Designing a nanobody against a Nif11 domain-containing protein

The target is a Nif11 domain-containing protein from Prochlorococcus: MANQLGQFIRKSKSDASLKAQLKSNCADVVAIAKAHGFVITEEDLNDFEESSKAFIDRTIKSIGMGDPEETMKRYQVYNLVLSAWIRQKTKPIQL

The starting nanobody, numbered sequentially along its chain, is: DVQLVESGGGVVQPGGSLRLSCVASGYSISNLDMGWYRQAPGKEREKVAHIYRAGNTNYADSAKGRFTISRDESKNTVYLQMNSLRPEDTAAYYCRAFHPFLFERYWGQGTLVTVSS

Predicted structure:
Amino acid sequence: MANQLGQFIRKSKSDASLKAQLKSNCADVVAIAKAHGFVITEEDLNDFEESSKAFIDRTIKSIGMGDPEETMKRYQVYNLVLSAWIRQKTKPIQL
Amino acid sequence: DVQLVESGGGVVQPGGSLRLSCVASGYSISNLDMGWYRQAPGKEREKVAHIYRAGNTNYADSAKGRFTISRDESKNTVYLQMNSLRPEDTAAYYCRAFHPFLFERYWGQGTLVTVSS
Repeated sequence: MANQLGQFIRKSKSDASLKAQLKSNCADVVAIAKAHGFVITEEDLNDFEESSKAFIDRTIKSIGMGDPEETMKRYQVYNLVLSAWIRQKTKPIQL
Repeated sequence: DVQLVESGGGVVQPGGSLRLSCVASGYSISNLDMGWYRQAPGKEREKVAHIYRAGNTNYADSAKGRFTISRDESKNTVYLQMNSLRPEDTAAYYCRAFHPFLFERYWGQGTLVTVSS
């Protein structure tokens, strides 16, 4: 489970087609992973989300008063799988 | 779509005060790192103040002691209280939000602050 998700994440950093699919506004992360040969569950993605948010928060805090966007770029702590999963679950609400 | 709408700008005499508001839509500000930037005519945009998701704040040297950033999650709003205003504070003030988990940045349209006699 975690091994397949880790491999999926690594592929998402170098595969242009996969990047484009994950950036889609209507991305379905589990279905995209399956199409690329990875078996990943929603539970896997929820666990990944929790640990990734904690890591990002710690990284931003450890730099202190720096800009969060620049900090995340510098330490390469962002990834398309996390953002696609969060976007899929929490689409912005129009007021 | 995420939208940031600033208000509260205007014309004020030196030594006066203004309170800027930035109302966010699309996401709860509890998920966002937010800040205020300003740009005077002919100058580059510069940071004024930030409020991080954790609640800690950071100020530019020019703002320390005079400006206070705060937020009200129930109104999904971030504020900039500006006291002891000076002519050099004259600028367009912009609200910025950054979603660290989506890795996305958003800007408001700006509100004009003019400090003059």

All structures and binding outcomes here are computed predictions, not measurements.

Q: In round 1, what does the binder mutation F101S do?

A: The predicted effect is strongly negative, and no reliable complex emerges. Phe101, in CDR3, lies against the target's Lys53, Ile56, Asp57 and Ile86. Small, polar serine probably cannot cover the isoleucines as the ring does. The starting design remains the running best.

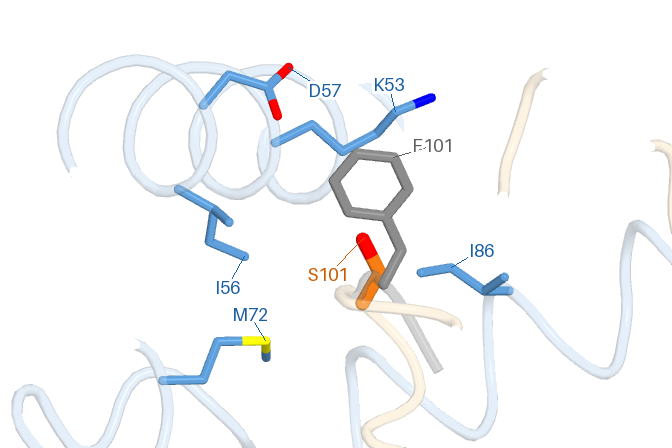
F101S near target Lys53, Ile56, Asp57 and Ile86, with the old side chain gray, the new one orange and target residues blue. The close-ups each come from a single predicted structure, whose polar contacts are dashed; the description keeps to bonds found in a majority of the models.

Q: How does F101S+L102P fare in round 2?

A: It is a far poorer predicted binder, with uncertain placement. The binder's Leu102 normally meets Ser83, Ile86 and Arg87 on a target helix. Proline could distort CDR3, but F101S is already damaging alone, so proline's share is unknown.

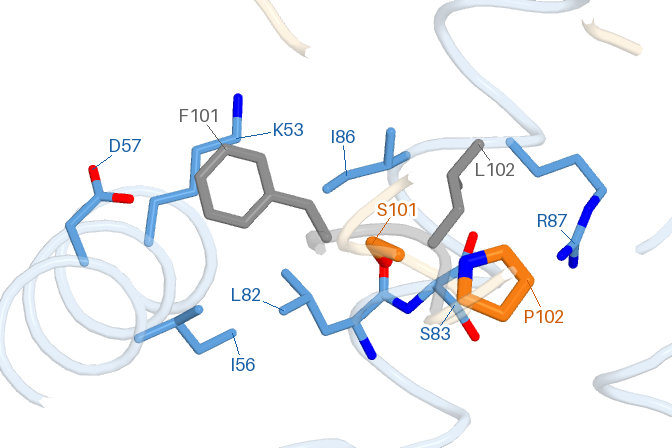
F101S+L102P overlaid on the earlier pose, near target Ile56, Ser83, Ile86 and Arg87.

Q: Round 3 tries Y27F+F101I. What happens?

A: The predicted effect is very negative, leaving no dependable pose. Tyr27, in CDR1, only grazes target Thr90, making position 101 the likelier cause. Isoleucine is hydrophobic, but may lack the ring's reach and flat shape.

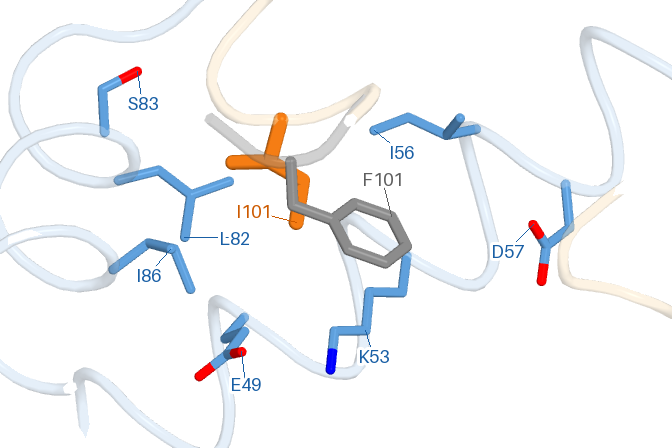
F101I near target Lys53, Ile56, Asp57 and Ile86.

Q: What comes of R53K in round 4?

A: This is a much poorer predicted binder, which the model cannot place reliably. Arg53, in CDR2, forms a salt bridge with target Asp57. Lysine keeps the charge, so arginine's length and its broad, hydrogen-bonding guanidinium group probably matter.

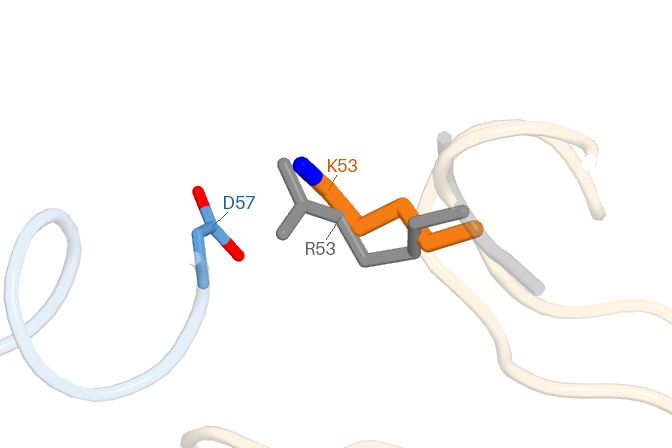
R53K beside target Asp57.

Q: What does Y52F+F101K+L102T do in round 5?

A: Its predicted effect is heavily negative, with no settled complex. The binder's Tyr52 touches target Ile60 and Pro68 and hydrogen-bonds to the Gly66 backbone, a bond phenylalanine's side chain cannot make. The other mutations put polar groups where hydrophobic ones meet target Ile86. Any of them could contribute.

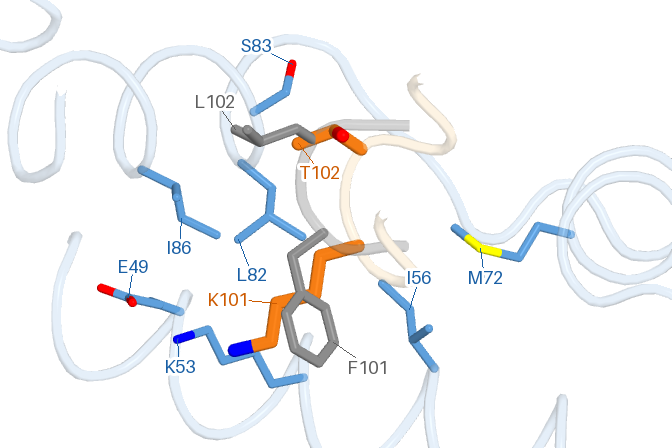
F101K+L102T overlaid on the earlier pose, near target Ile56, Ser83 and Ile86.

Q: How does round 6's Y52R compare?

A: It is a better predicted binder and becomes the running best. Arg52 trades tyrosine's contacts with target Ile60 and Pro68 for Ile63, and hydrogen-bonds to the backbone at Gly64 as well as Gly66. A long side chain rich in hydrogen-bond donors plausibly suits this loop's exposed carbonyls. Elsewhere, binder Pro100 picks up Ile60, while binder Asp33 leaves Pro68.

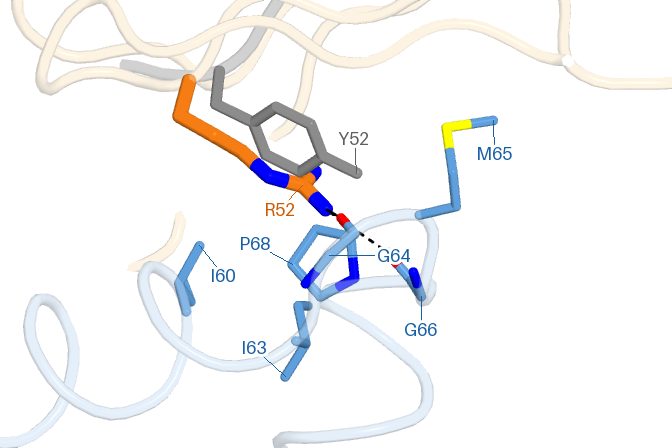
Y52R near target Ile60, Ile63, Gly64, Gly66 and Pro68.

Q: In round 7, what follows from R52Y+F98R+L102D?

A: The predicted effect is sharply negative, and the pose is unresolved. Besides undoing Y52R, this puts charges at CDR3's Phe98, which rests against target Pro68, Glu69 and Met72, and at Leu102. The starting design docks with Tyr52, so those charges on largely nonpolar surfaces are the likelier trouble.

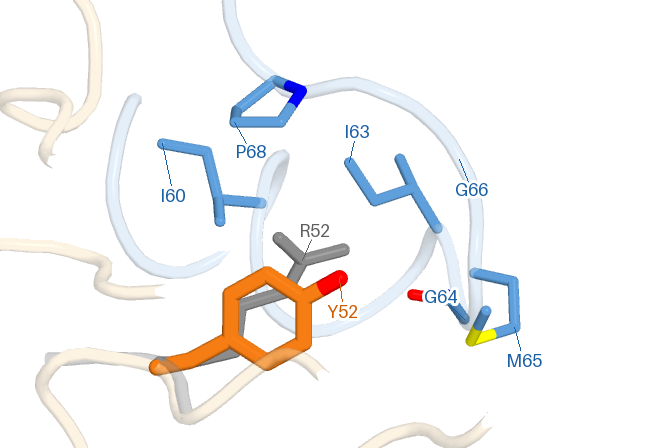
R52Y overlaid on the earlier pose, near target Ile63, Gly64 and Gly66.

Q: What about F101I+L102R in round 8?

A: The variant is a far poorer predicted binder, without a trustworthy pose. The ring that now contacts target Lys53, Ile56 and Ile86 is gone, and Arg102 would bring positive charge near target Arg87. Either change could be responsible.

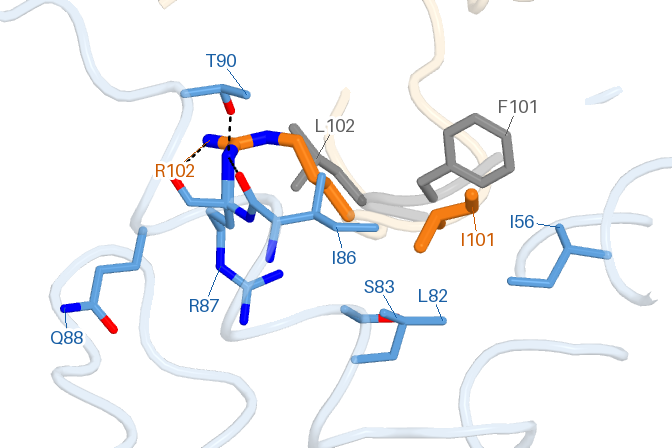
F101I+L102R near target Ile56, Ile86 and Arg87.

Q: Round 9 introduces I29V+A54V. What is the result?

A: The predicted effect is positive, and both mutations join the running best. CDR1 position 29 has no consistent target contact before or after. In CDR2, Val54 reaches target Asp57 where alanine does not, and binder Asn56 gains target Lys61. A snugger fit along that helix may explain the gain, though neither mutation is tested alone.

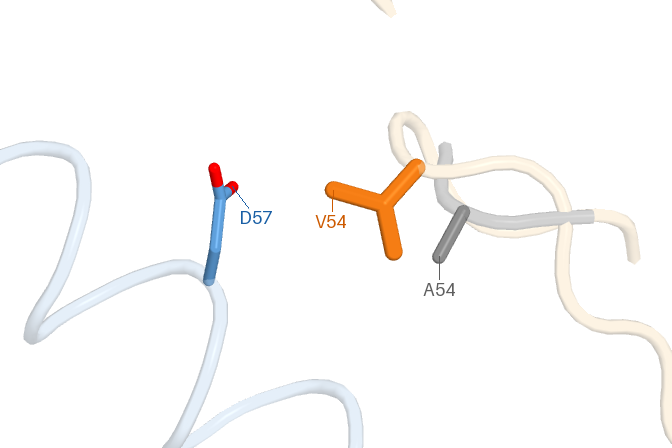
A54V beside target Asp57.

Q: How does S28E+F98L+F101T perform in round 10?

A: It is a much poorer predicted binder, with no convincing placement. The binder's Ser28 has no regular contact to lose, so suspicion falls on replacing both CDR3 rings with smaller side chains.

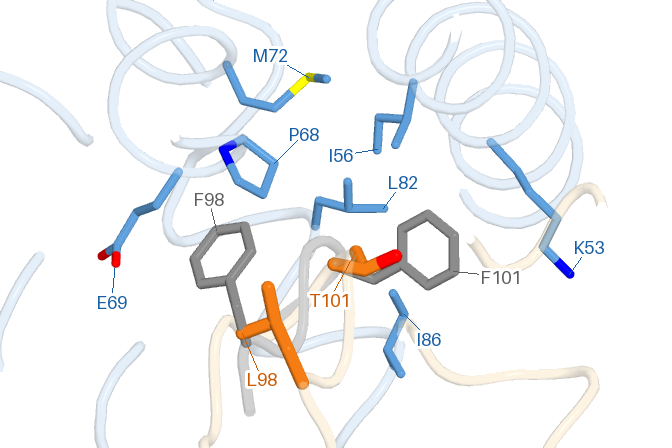
F101T+F98L near target Ile56, Pro68, Met72 and Ile86.

Q: What does G26F+Y27S+S28A do in round 11?

A: The predicted effect is neutral, and the running best stands. None of these CDR1 positions holds a steady target contact before or after, which probably explains their tolerance of such different side chains.

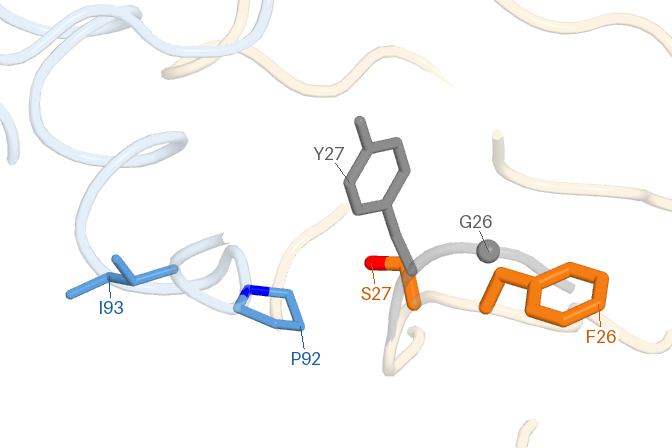
G26F+Y27S near target Pro92 and Ile93.

Q: In round 12, how does F98L+F101L turn out?

A: The predicted effect is strongly negative. Leu98 keeps target Pro68 but loses Glu69 and Met72. Leu101 retains the ring's partners and adds target Ser52 and Leu82. Binder Tyr27, Arg53 and His99 gain contacts, while Asn56 and Pro100 lose theirs and framework Lys47 loses its hydrogen bond to target Gly66. The new contacts apparently cannot compensate for the rings and the grip lost elsewhere.

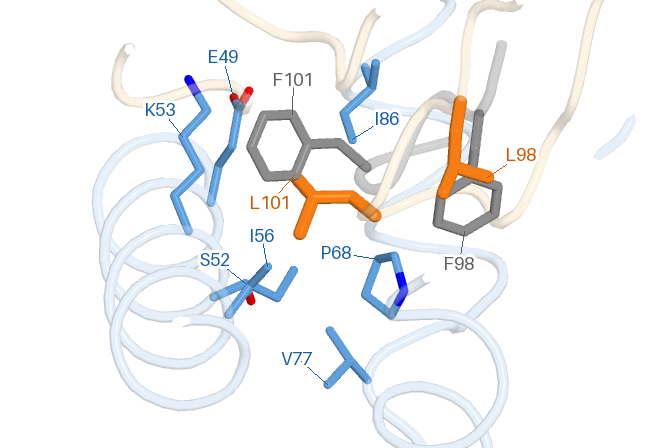
F101L+F98L near target Ser52, Ile56, Pro68 and Ile86.

Q: What is the effect of F98M in round 13?

A: It yields a far poorer predicted binder. Met98 touches the same target residues as phenylalanine, Pro68, Glu69 and Met72, so the contacts do not explain the drop. A rigid, flat ring may fit this helix surface better than a flexible chain.

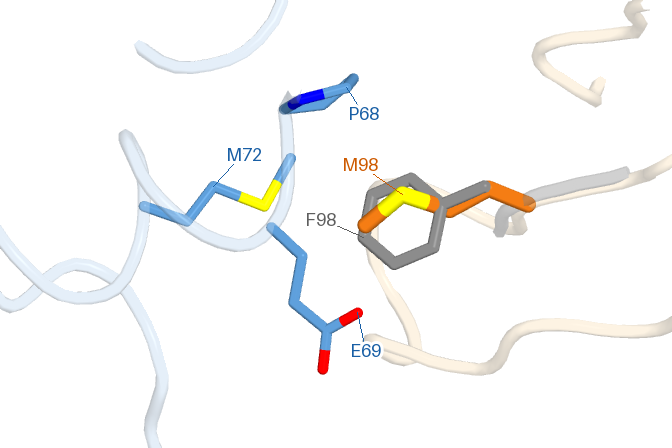
F98M against target Pro68, Glu69 and Met72.

Q: Round 14 tests Y27K+N56L+F101Y. How does it do?

A: The predicted effect is very negative. Lys27 stays clear of the target, and Leu56 keeps asparagine's contact with target Lys61. Tyr101 preserves the ring's contacts and adds a hydrogen bond to target Asp57, while binder Asp33 regains Pro68. These contacts reveal no cause, and no single mutation can be blamed.

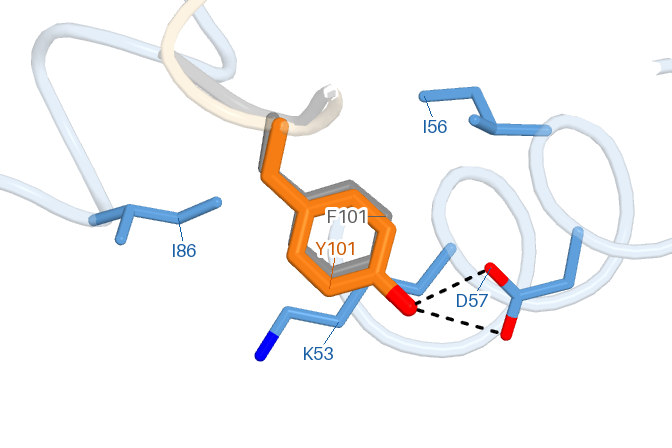
F101Y near target Lys53, Ile56, Asp57 and Ile86.

Q: What happens with V54P+N58Y+F98Y in round 15?

A: This is a much poorer predicted binder, and its pose shifts. Pro54 extends from target Asp57 to Ile60 and Lys61, Tyr58 keeps Met65 but loses Gly64, and Tyr98 retains phenylalanine's partners. Binder Asp33, His50 and Arg52 gain target Pro68, but binder Lys47 loses its hydrogen bonds to the Met65 and Gly66 backbone. Loosening that loop may be the cost, though the responsible mutation is unclear.

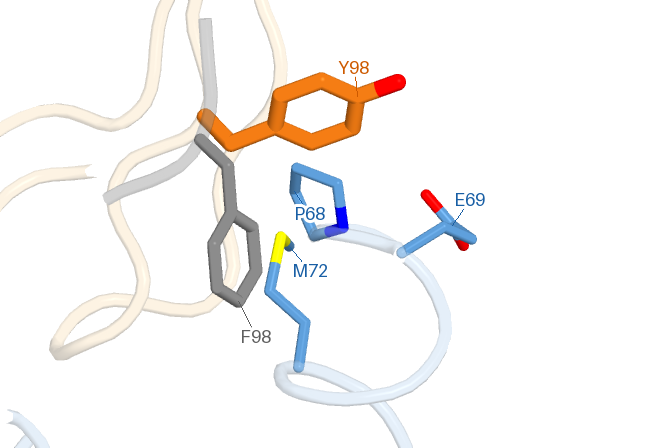
F98Y against target Pro68, Glu69 and Met72.

Q: What does G26I bring in round 16?

A: Its predicted effect is negligible, so it is not kept. Unlike glycine, Ile26 touches Pro92 in the target's tail and forms a backbone-to-backbone hydrogen bond with Ile93. Binder Tyr27 also meets target Thr90. These peripheral contacts seem insufficient by themselves.

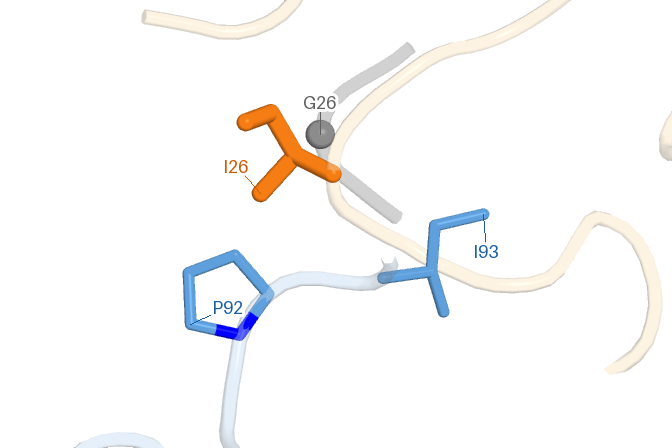
G26I beside target Pro92 and Ile93.

Q: In round 17, how does G26I+S28K+N31S fare?

A: It is a better predicted binder and becomes the running best. Ile26 again bonds to the target's Ile93 backbone, and Lys28 lies against Ile93, which serine does not reach. Binder Tyr27 meets Thr90 and framework Asn76 meets Ile93, while position 31 remains out of steady contact. Since G26I alone is neutral, the gain appears to need S28K, N31S or both. Lysine's long hydrocarbon stem against Ile93 is a plausible contributor.

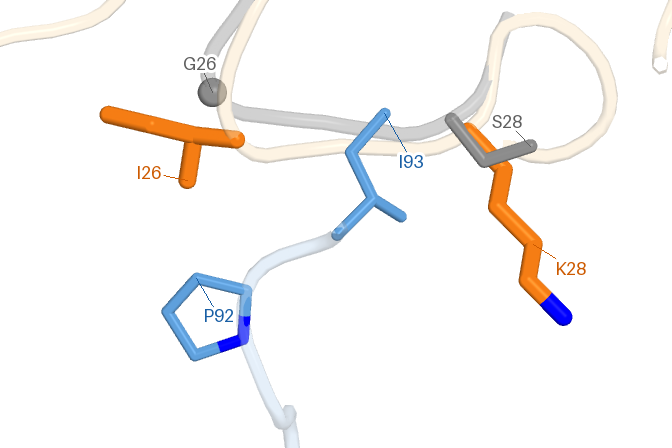
G26I+S28K beside target Pro92 and Ile93.

The best design overall carries G26I+S28K+I29V+N31S+Y52R+A54V. It is a far better predicted binder than the start, with a confidently modelled interface.

Its sequence is: DVQLVESGGGVVQPGGSLRLSCVASIYKVSSLDMGWYRQAPGKEREKVAHIRRVGNTNYADSAKGRFTISRDESKNTVYLQMNSLRPEDTAAYYCRAFHPFLFERYWGQGTLVTVSS

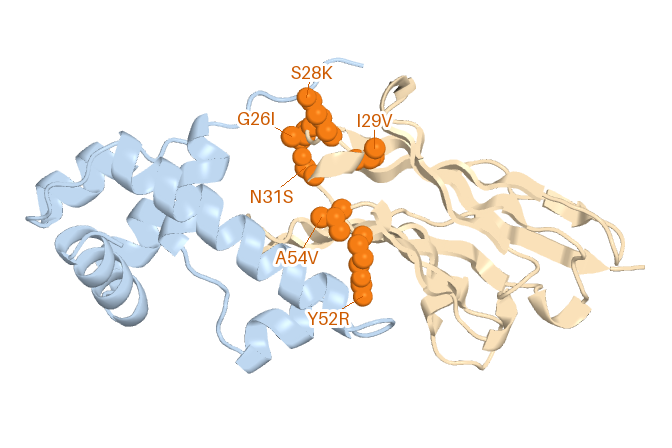
The final complex, with the target pale blue, the binder pale orange and side chains that differ from the start as orange spheres.

For this target, the predictions favor a hydrophobic CDR3 core: Phe98 against target Pro68 and Met72, Phe101 against Ile56 and Ile86, and Leu102 beside Ile86, although Leu102 is never varied alone. Around it, binder Phe103 covers target Met72 and Tyr78, Arg96 and Arg105 pair with the acidic Asp67 and Glu69 patch, and Glu104 pairs with Arg87. These surrounding positions go untested.

In CDR2, they favor Arg53 for target Asp57, with Val54 alongside, and Arg52 donating hydrogen bonds to the Gly64 to Gly66 loop, which binder Lys47 and His50 also hold. CDR1 is more tolerant, and the preferred version engages target Ile93 through the backbone of Ile26 and the long side chain of Lys28.

The predictions argue against replacing either Phe98 or Phe101, swapping Arg53 for lysine, or loosening the hold on the glycine-rich loop. Similar chemistry or extra contacts alone do not ensure a better predicted binder.